# Mutating a nanobody against a pyridoxamine 5'-phosphate oxidase family protein

The target is a pyridoxamine 5'-phosphate oxidase family protein from an Acidimicrobiia bacterium, possibly a single domain of it. The site comprises a helix, neighboring loops and part of a strand. All structures and outcomes here are predicted, and none comes from measurement.

Target sequence: MEPITKAQCQRLLAEEPVGHLAVIADDEPYVTPISFVHMNDAVYLRTGPGRRLTALLAGGRCCIEVSRYSNEQGDWESVLVFGTAEVVEESGEEADAIGLLLVKYRNVFGSALAFSRPTPLAPQEVVVKVPIDEMSGRSSGAGFAPRTRPGRL

Starting nanobody: QVQLVESGGGLVQAGDSLTLSCAASGRTSSIKIMGWFRQHPGKEREFVASIIWSDGSTYYADSVKGRFTISRDDVKNMVYLQMNSLKPEDTAVYYCAASDKYRSLRDSRSYDYWGQGTQVTVSS

Structure prediction before any mutation:
Amino acid sequence: MEPITKAQCQRLLAEEPVGHLAVIADDEPYVTPISFVHMNDAVYLRTGPGRRLTALLAGGRCCIEVSRYSNEQGDWESVLVFGTAEVVEESGEEADAIGLLLVKYRNVFGSALAFSRPTPLAPQEVVVKVPIDEMSGRSSGAGFAPRTRPGRL
Amino acid sequence: QVQLVESGGGLVQAGDSLTLSCAASGRTSSIKIMGWFRQHPGKEREFVASIIWSDGSTYYADSVKGRFTISRDDVKNMVYLQMNSLKPEDTAVYYCAASDKYRSLRDSRSYDYWGQGTQVTVSS
């Protein structure tokens, strides 16, 4: 398996619809699927109240995994992103993140892979930002061809 | 628009227990997070414990973990801090705090509403 470049990691973050967010909740690993966007060296997601949000607000380090795999070719790529989450409070940054989420996921047809629909932010939801403090990626060596639009399937 | 009133402070001996109470009134339906902070003489407020109102999830400063317990009564809009195995280092003014937004639990700047404080003194 081979390391991949920062540009290849960023492409995976832009194109893949499913990430997995790992947090420490009640002193245990807790992993949930997320819809997300990459913007300004950070990963953004929307979330409501629950174990995930509690762990994020506690300020612990978290990890986001994004991968894709071709069964036919046996090729894969994966990226790990580490950071400490913050709630986005600035309205312009919040609107930018929501807009990018809406664009990325508006064309996910019939897919169970979108874990939040492209809808307006609900009153109890917040936008969470994970500034990237470490990012690394690996591949089977062949990699994947770039897609024409981020987040399309 | 949220008012917080602490009670239950006092003078105790090292090793004793004490329970602080915080009553919330006003627009209490908007509260998302409540917590306890403390302030030692000449120092900034430091985080003690917090609770997320919707599901009762709790978080503690390392210095009090295992000794202090935060809890709530969401019918009465009360938050409690049970303090066990008290040490002289726990001597401080204890403040109840609340936020109507989801924000960092440990940062005092995340909290919009504060009580007047209650003194806890632990003698050796």

Numbering runs sequentially along each chain, not by an antibody scheme. Residues are the nanobody's unless marked as the target's. Each step mutates the baseline, the best design so far.

## 1. What does p.Lys32Gly do in CDR1?

Predicted binding is greatly reduced, and the mutation is dropped. Lys32 has no persistent target contact, so contacts do not explain why the variant lacks a reliable pose. Glycine may loosen the loop.

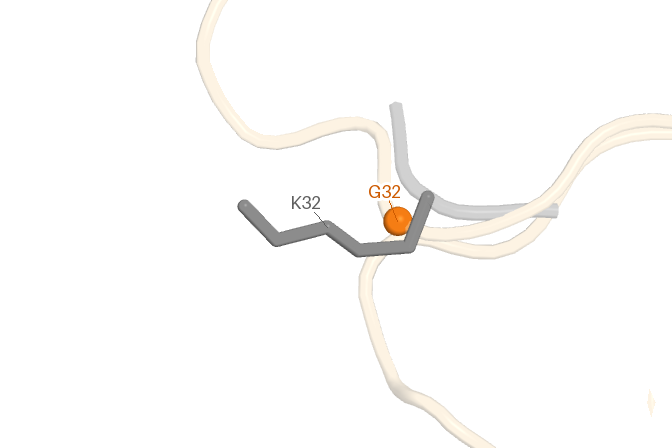
Close-up of p.Lys32Gly, with the old side chain gray and the new orange; target residues, blue in close-ups, are too distant to appear. Throughout, dashed lines are the polar contacts of just the one model drawn; the text counts only contacts that most of the models share.

## 2. How does p.Arg103Tyr fare in CDR3?

It is computed to be strongly unfavorable, so the baseline stands. Arg103 lies against target Glu89 and forms a salt bridge with it. Neutral tyrosine cannot pair charges, which may be why no dependable complex emerges.

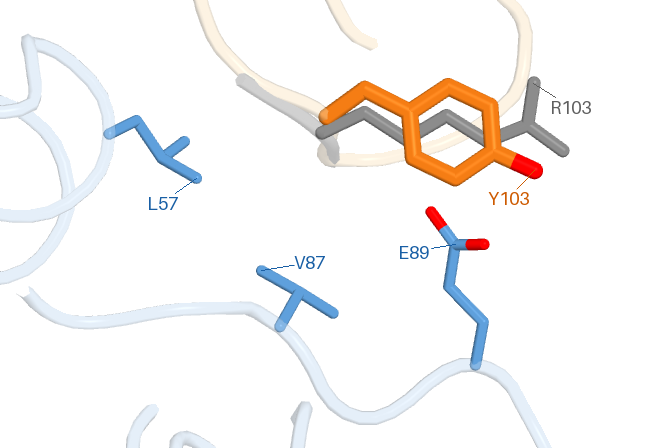
The p.Arg103Tyr mutation beside target Leu57, Val87 and Glu89.

## 3. What follows from p.Ser57Asp with p.Tyr102Asn?

The modelled interface deteriorates sharply, and the pair is discarded. Ser57 in CDR2 meets target Thr54, while Tyr102 in CDR3 covers target Leu53, Leu57 and Val126. Small, polar asparagine seems poorly suited to that hydrophobic patch, but the variant's pose is uncertain and neither mutation is isolated.

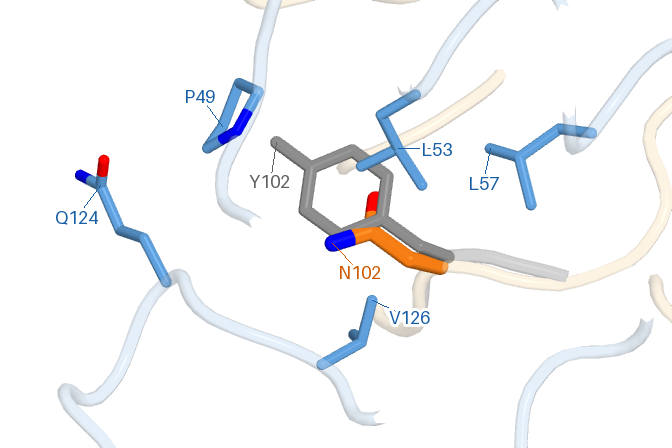
The p.Tyr102Asn mutation laid onto the earlier pose, near target Leu53, Leu57 and Val126.

## 4. What happens with p.Tyr102Thr and p.Leu105Val?

By the model, this variant is far less likely to bind, and it is set aside. Leu105 in CDR3 rests on target Leu57 and Ala58, with a backbone-to-backbone hydrogen bond to the former. The shorter, beta-branched replacements may not reach the surfaces that Tyr102 and Leu105 cover, though no reliable pose confirms this.

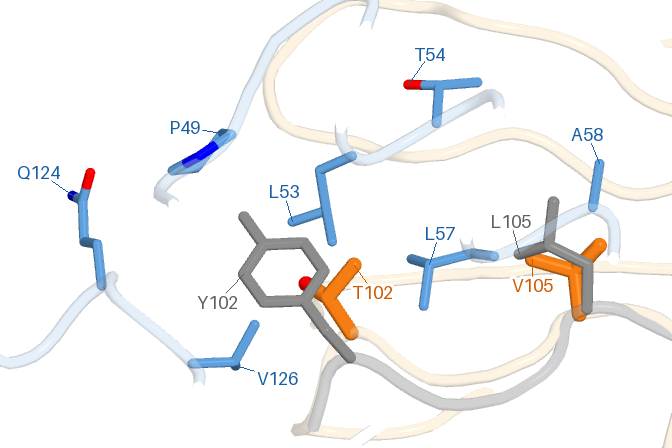
The p.Tyr102Thr and p.Leu105Val mutations on the earlier pose, with target Leu53, Leu57, Ala58 and Val126.

## 5. How do p.Tyr59Met and p.Arg103Leu compare with the baseline?

Predicted binding is much reduced, and neither is kept. Tyr59 in CDR2 normally leans on target Ala58, but the variant cannot be placed with confidence. Leucine at 103, like tyrosine, lacks the charge for target Glu89, though methionine may also contribute.

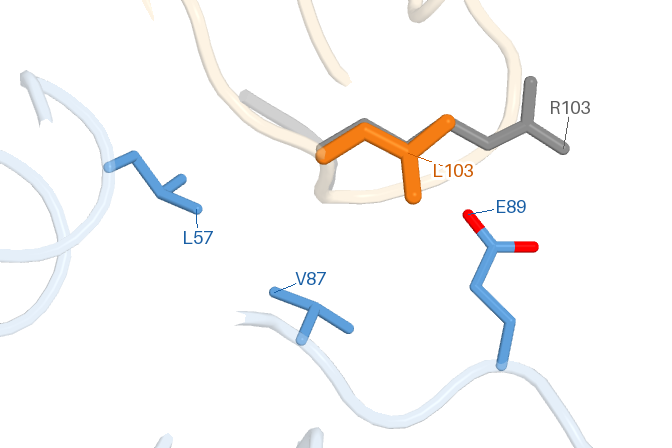
The p.Arg103Leu mutation with target Leu57, Val87 and Glu89.

## 6. What do p.Asp55Lys and p.Tyr59Phe do in CDR2?

Together they are computed to be highly unfavorable, and the baseline stays. Asp55 only grazes target Gly50, and Tyr59 contacts target Ala58. Reversing a charge is more drastic than removing a hydroxyl, but either could underlie the variant's ill-defined pose.

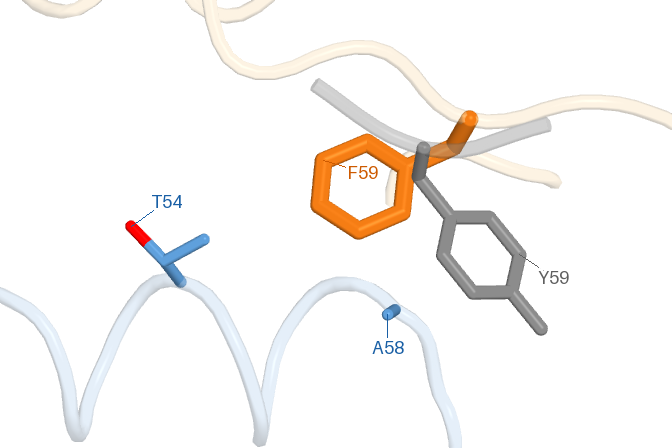
The p.Tyr59Phe mutation near target Thr54 and Ala58.

## 7. What comes of p.Ser29Asp with p.Arg106Lys?

Predicted binding is improved, and both enter the baseline. Position 29 in CDR1 has no lasting target contact before or after, and position 106 in CDR3 just brushes target Ala58 with either residue. The contacts leave the gain unexplained.

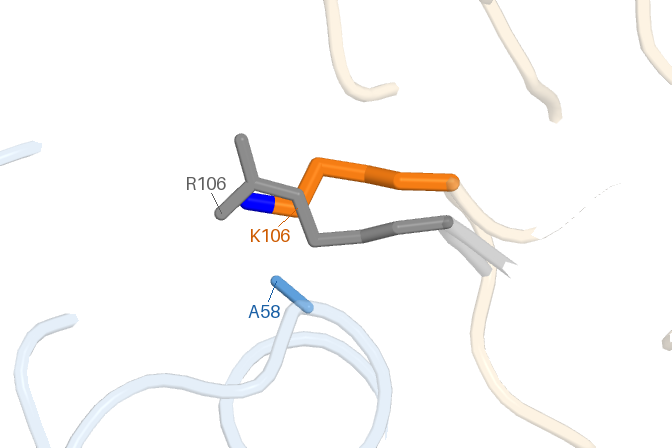
The p.Arg106Lys mutation beside target Ala58.

## 8. How do p.Ser57Asp and p.Ser99Gln fare together?

The modelled interface improves, and both are carried forward. Asp57 keeps serine's packing against target Thr54 and adds a hydrogen bond, for which a carboxylate is a good acceptor. Leu105 now reaches that threonine too. Position 99 in CDR3 has no consistent target contact in either form, so Asp57 is the likelier contributor, although it is never tested alone. This also suggests that Asn102 is the main liability in step 3.

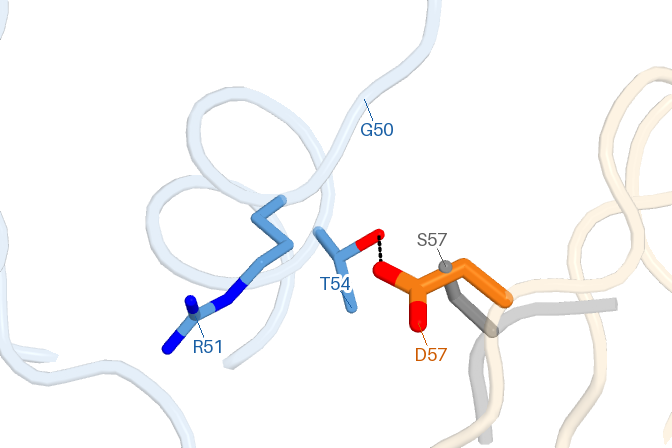
The p.Ser57Asp mutation with target Gly50, Arg51 and Thr54.

## 9. What is the effect of p.Tyr102Asp?

The nanobody becomes much less likely to bind, by the model, so tyrosine stays. In this baseline, Tyr102 covers the hydrophobic patch and hydrogen-bonds to target Gln124. Aspartate yields no trustworthy pose, probably because it removes the ring and brings a charge to nonpolar side chains.

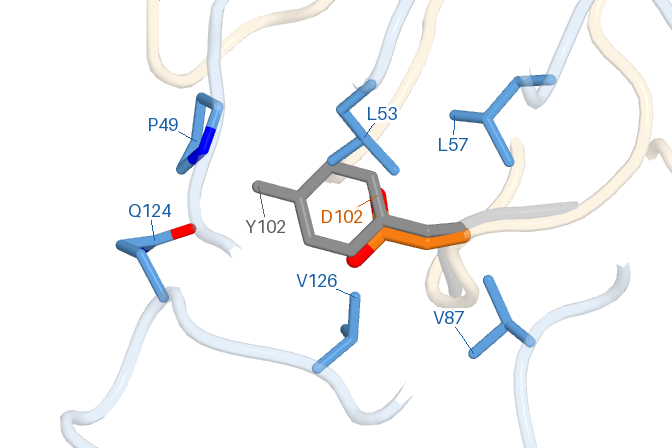
The p.Tyr102Asp mutation on the earlier pose, among target Leu53, Leu57, Gln124 and Val126.

## 10. What follows from p.Asp55Gly with p.Lys106Arg?

Predicted binding is reduced, and the baseline holds. Asp55 by now hydrogen-bonds to the backbone of target Gly50, whereas glycine makes no stable contact. Asp57 gains packing against target Gly50 but loses its hydrogen bond to target Thr54. Position 106 still only skims target Ala58. The lost bonds plausibly matter, but undoing part of step 7 may too.

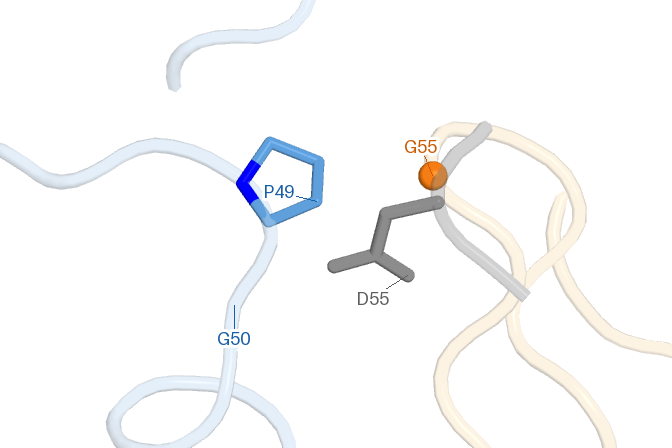
The p.Asp55Gly mutation next to target Pro49 and Gly50.

## 11. How does p.Leu105Ser fare?

The modelled interface deteriorates severely, and leucine is retained. Leu105 spans target Thr54, Leu57 and Ala58, while the variant has no convincing placement. Serine could in principle make the same backbone hydrogen bond, so the loss points to leucine's nonpolar bulk.

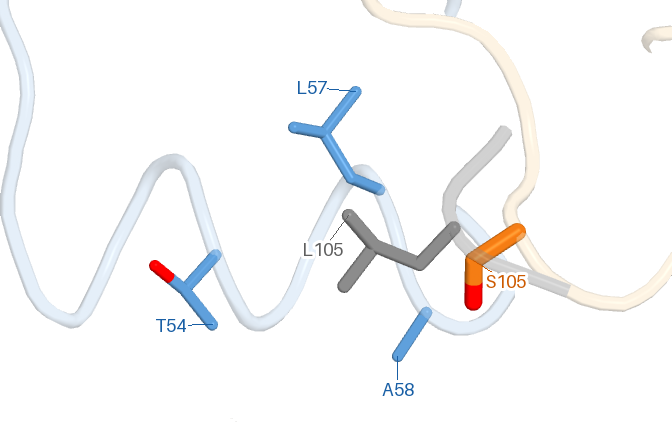
The p.Leu105Ser mutation with target Thr54, Leu57 and Ala58.

## 12. What do p.Ser104Phe and p.Leu105Gly do in CDR3?

The pair is computed to be very unfavorable and is dropped. Ser104 makes only glancing contact with target Leu57, while Leu105 sits against the target helix. Glycine removes that leucine side chain and phenylalanine may crowd the loop, but the uncertain pose cannot separate these effects.

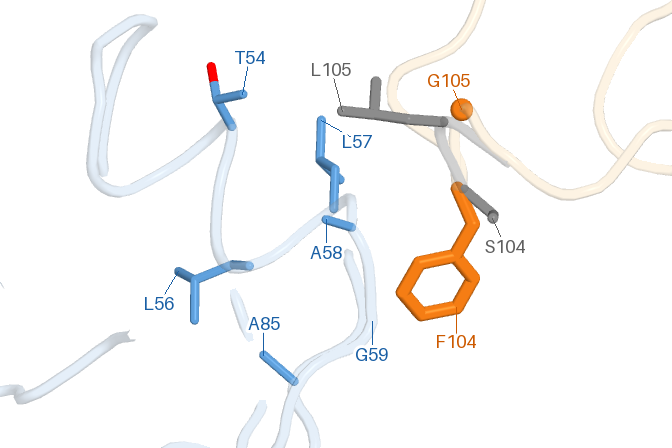
The p.Leu105Gly and p.Ser104Phe mutations on the earlier pose, near target Thr54, Leu57, Ala58 and Ala85.

## 13. What is the effect of p.Tyr102Phe?

Predicted binding is essentially unchanged, and the baseline keeps tyrosine. Phenylalanine still covers target Leu53, Leu57 and Val126, and replaces the hydrogen bond to target Gln124 with packing. Given the results with asparagine, threonine and aspartate, the ring appears to matter more than the hydroxyl.

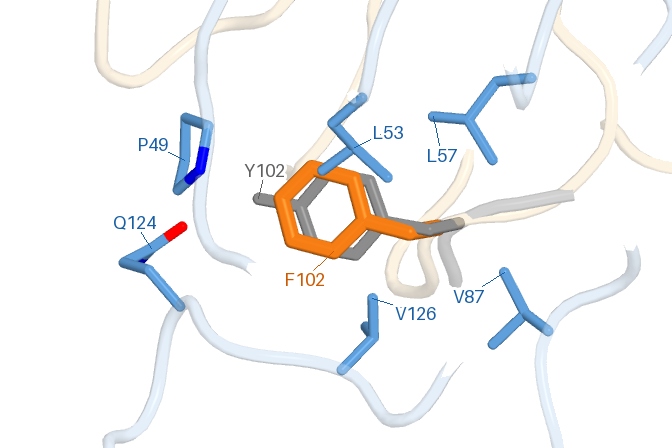
The p.Tyr102Phe mutation among target Leu53, Leu57, Gln124 and Val126.

## 14. What comes of p.Lys32Gln with p.Ser104Tyr?

By the model, binding is far less likely, and neither is adopted. Lys32 lightly touches target Pro123 and Gln124, as Ser104 does target Leu57. Such marginal contacts hardly explain the loss of a reliable pose. Loop shape may depend on lysine at 32, a small residue at 104, or both.

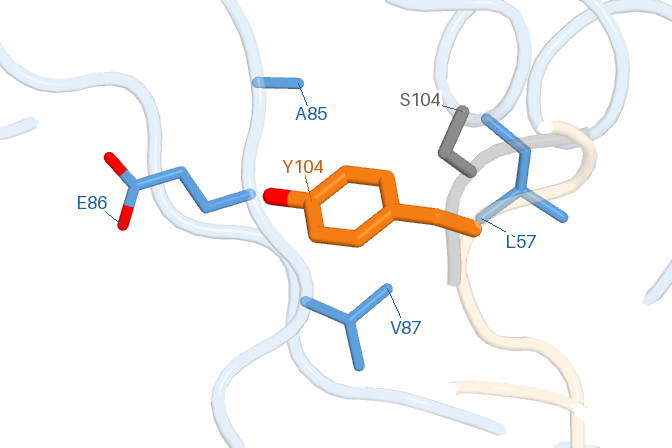
The p.Ser104Tyr mutation beside target Leu57, Ala85, Glu86 and Val87.

## 15. What does p.Ser54Ala do in CDR2?

It is computed to be favorable and joins the baseline. Ser54 scarcely meets target Pro49 and Gln124, whereas alanine settles against both. A methyl group probably suits the nonpolar proline ring better than a hydroxyl that must shed water.

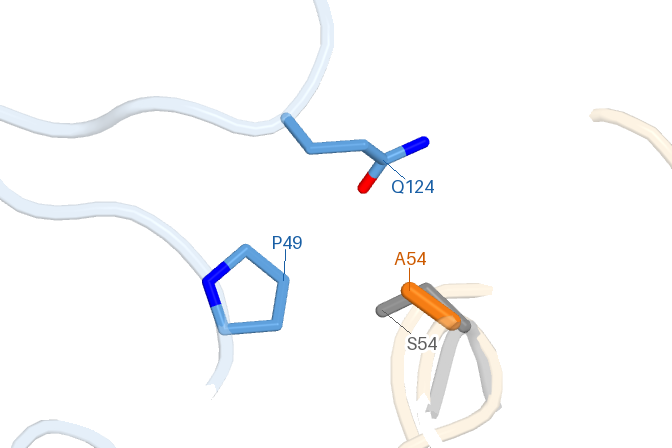
The p.Ser54Ala mutation with target Pro49 and Gln124.

## The final design and what the target wants

The best design carries p.Ser29Asp, p.Ser54Ala, p.Ser57Asp, p.Ser99Gln and p.Arg106Lys. Its predicted binding is greatly improved over the start, and its interface is modelled with confidence.

Final nanobody: QVQLVESGGGLVQAGDSLTLSCAASGRTDSIKIMGWFRQHPGKEREFVASIIWADGDTYYADSVKGRFTISRDDVKNMVYLQMNSLKPEDTAVYYCAAQDKYRSLKDSRSYDYWGQGTQVTVSS

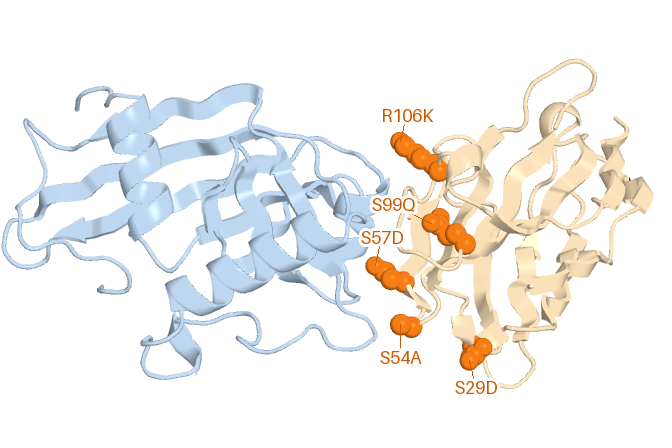
The whole final complex, with the target pale blue, the nanobody pale orange and side chains that differ from the start as orange spheres.

In CDR3, the predictions favor an aromatic ring at 102 over target Leu53, Leu57 and Val126, a positive arginine at 103 for target Glu89, and leucine at 105 against the target helix.

In CDR2, they favor small, nonpolar alanine at 54 beside target Pro49. With less certainty, they favor aspartates at 55 and 57, hydrogen-bonding to the target's Gly50 backbone and Thr54, respectively. Ile52 against target Thr54, Tyr59 against target Ala58, and a salt bridge from framework Lys65 to target Asp27 complete the interface, though none is tested alone.

The predictions argue against small polar residues at 102 or 105, losing the charge at 103, and glycine at 32. Bulky aromatics at 104 are also suspect, but only on evidence from paired mutations.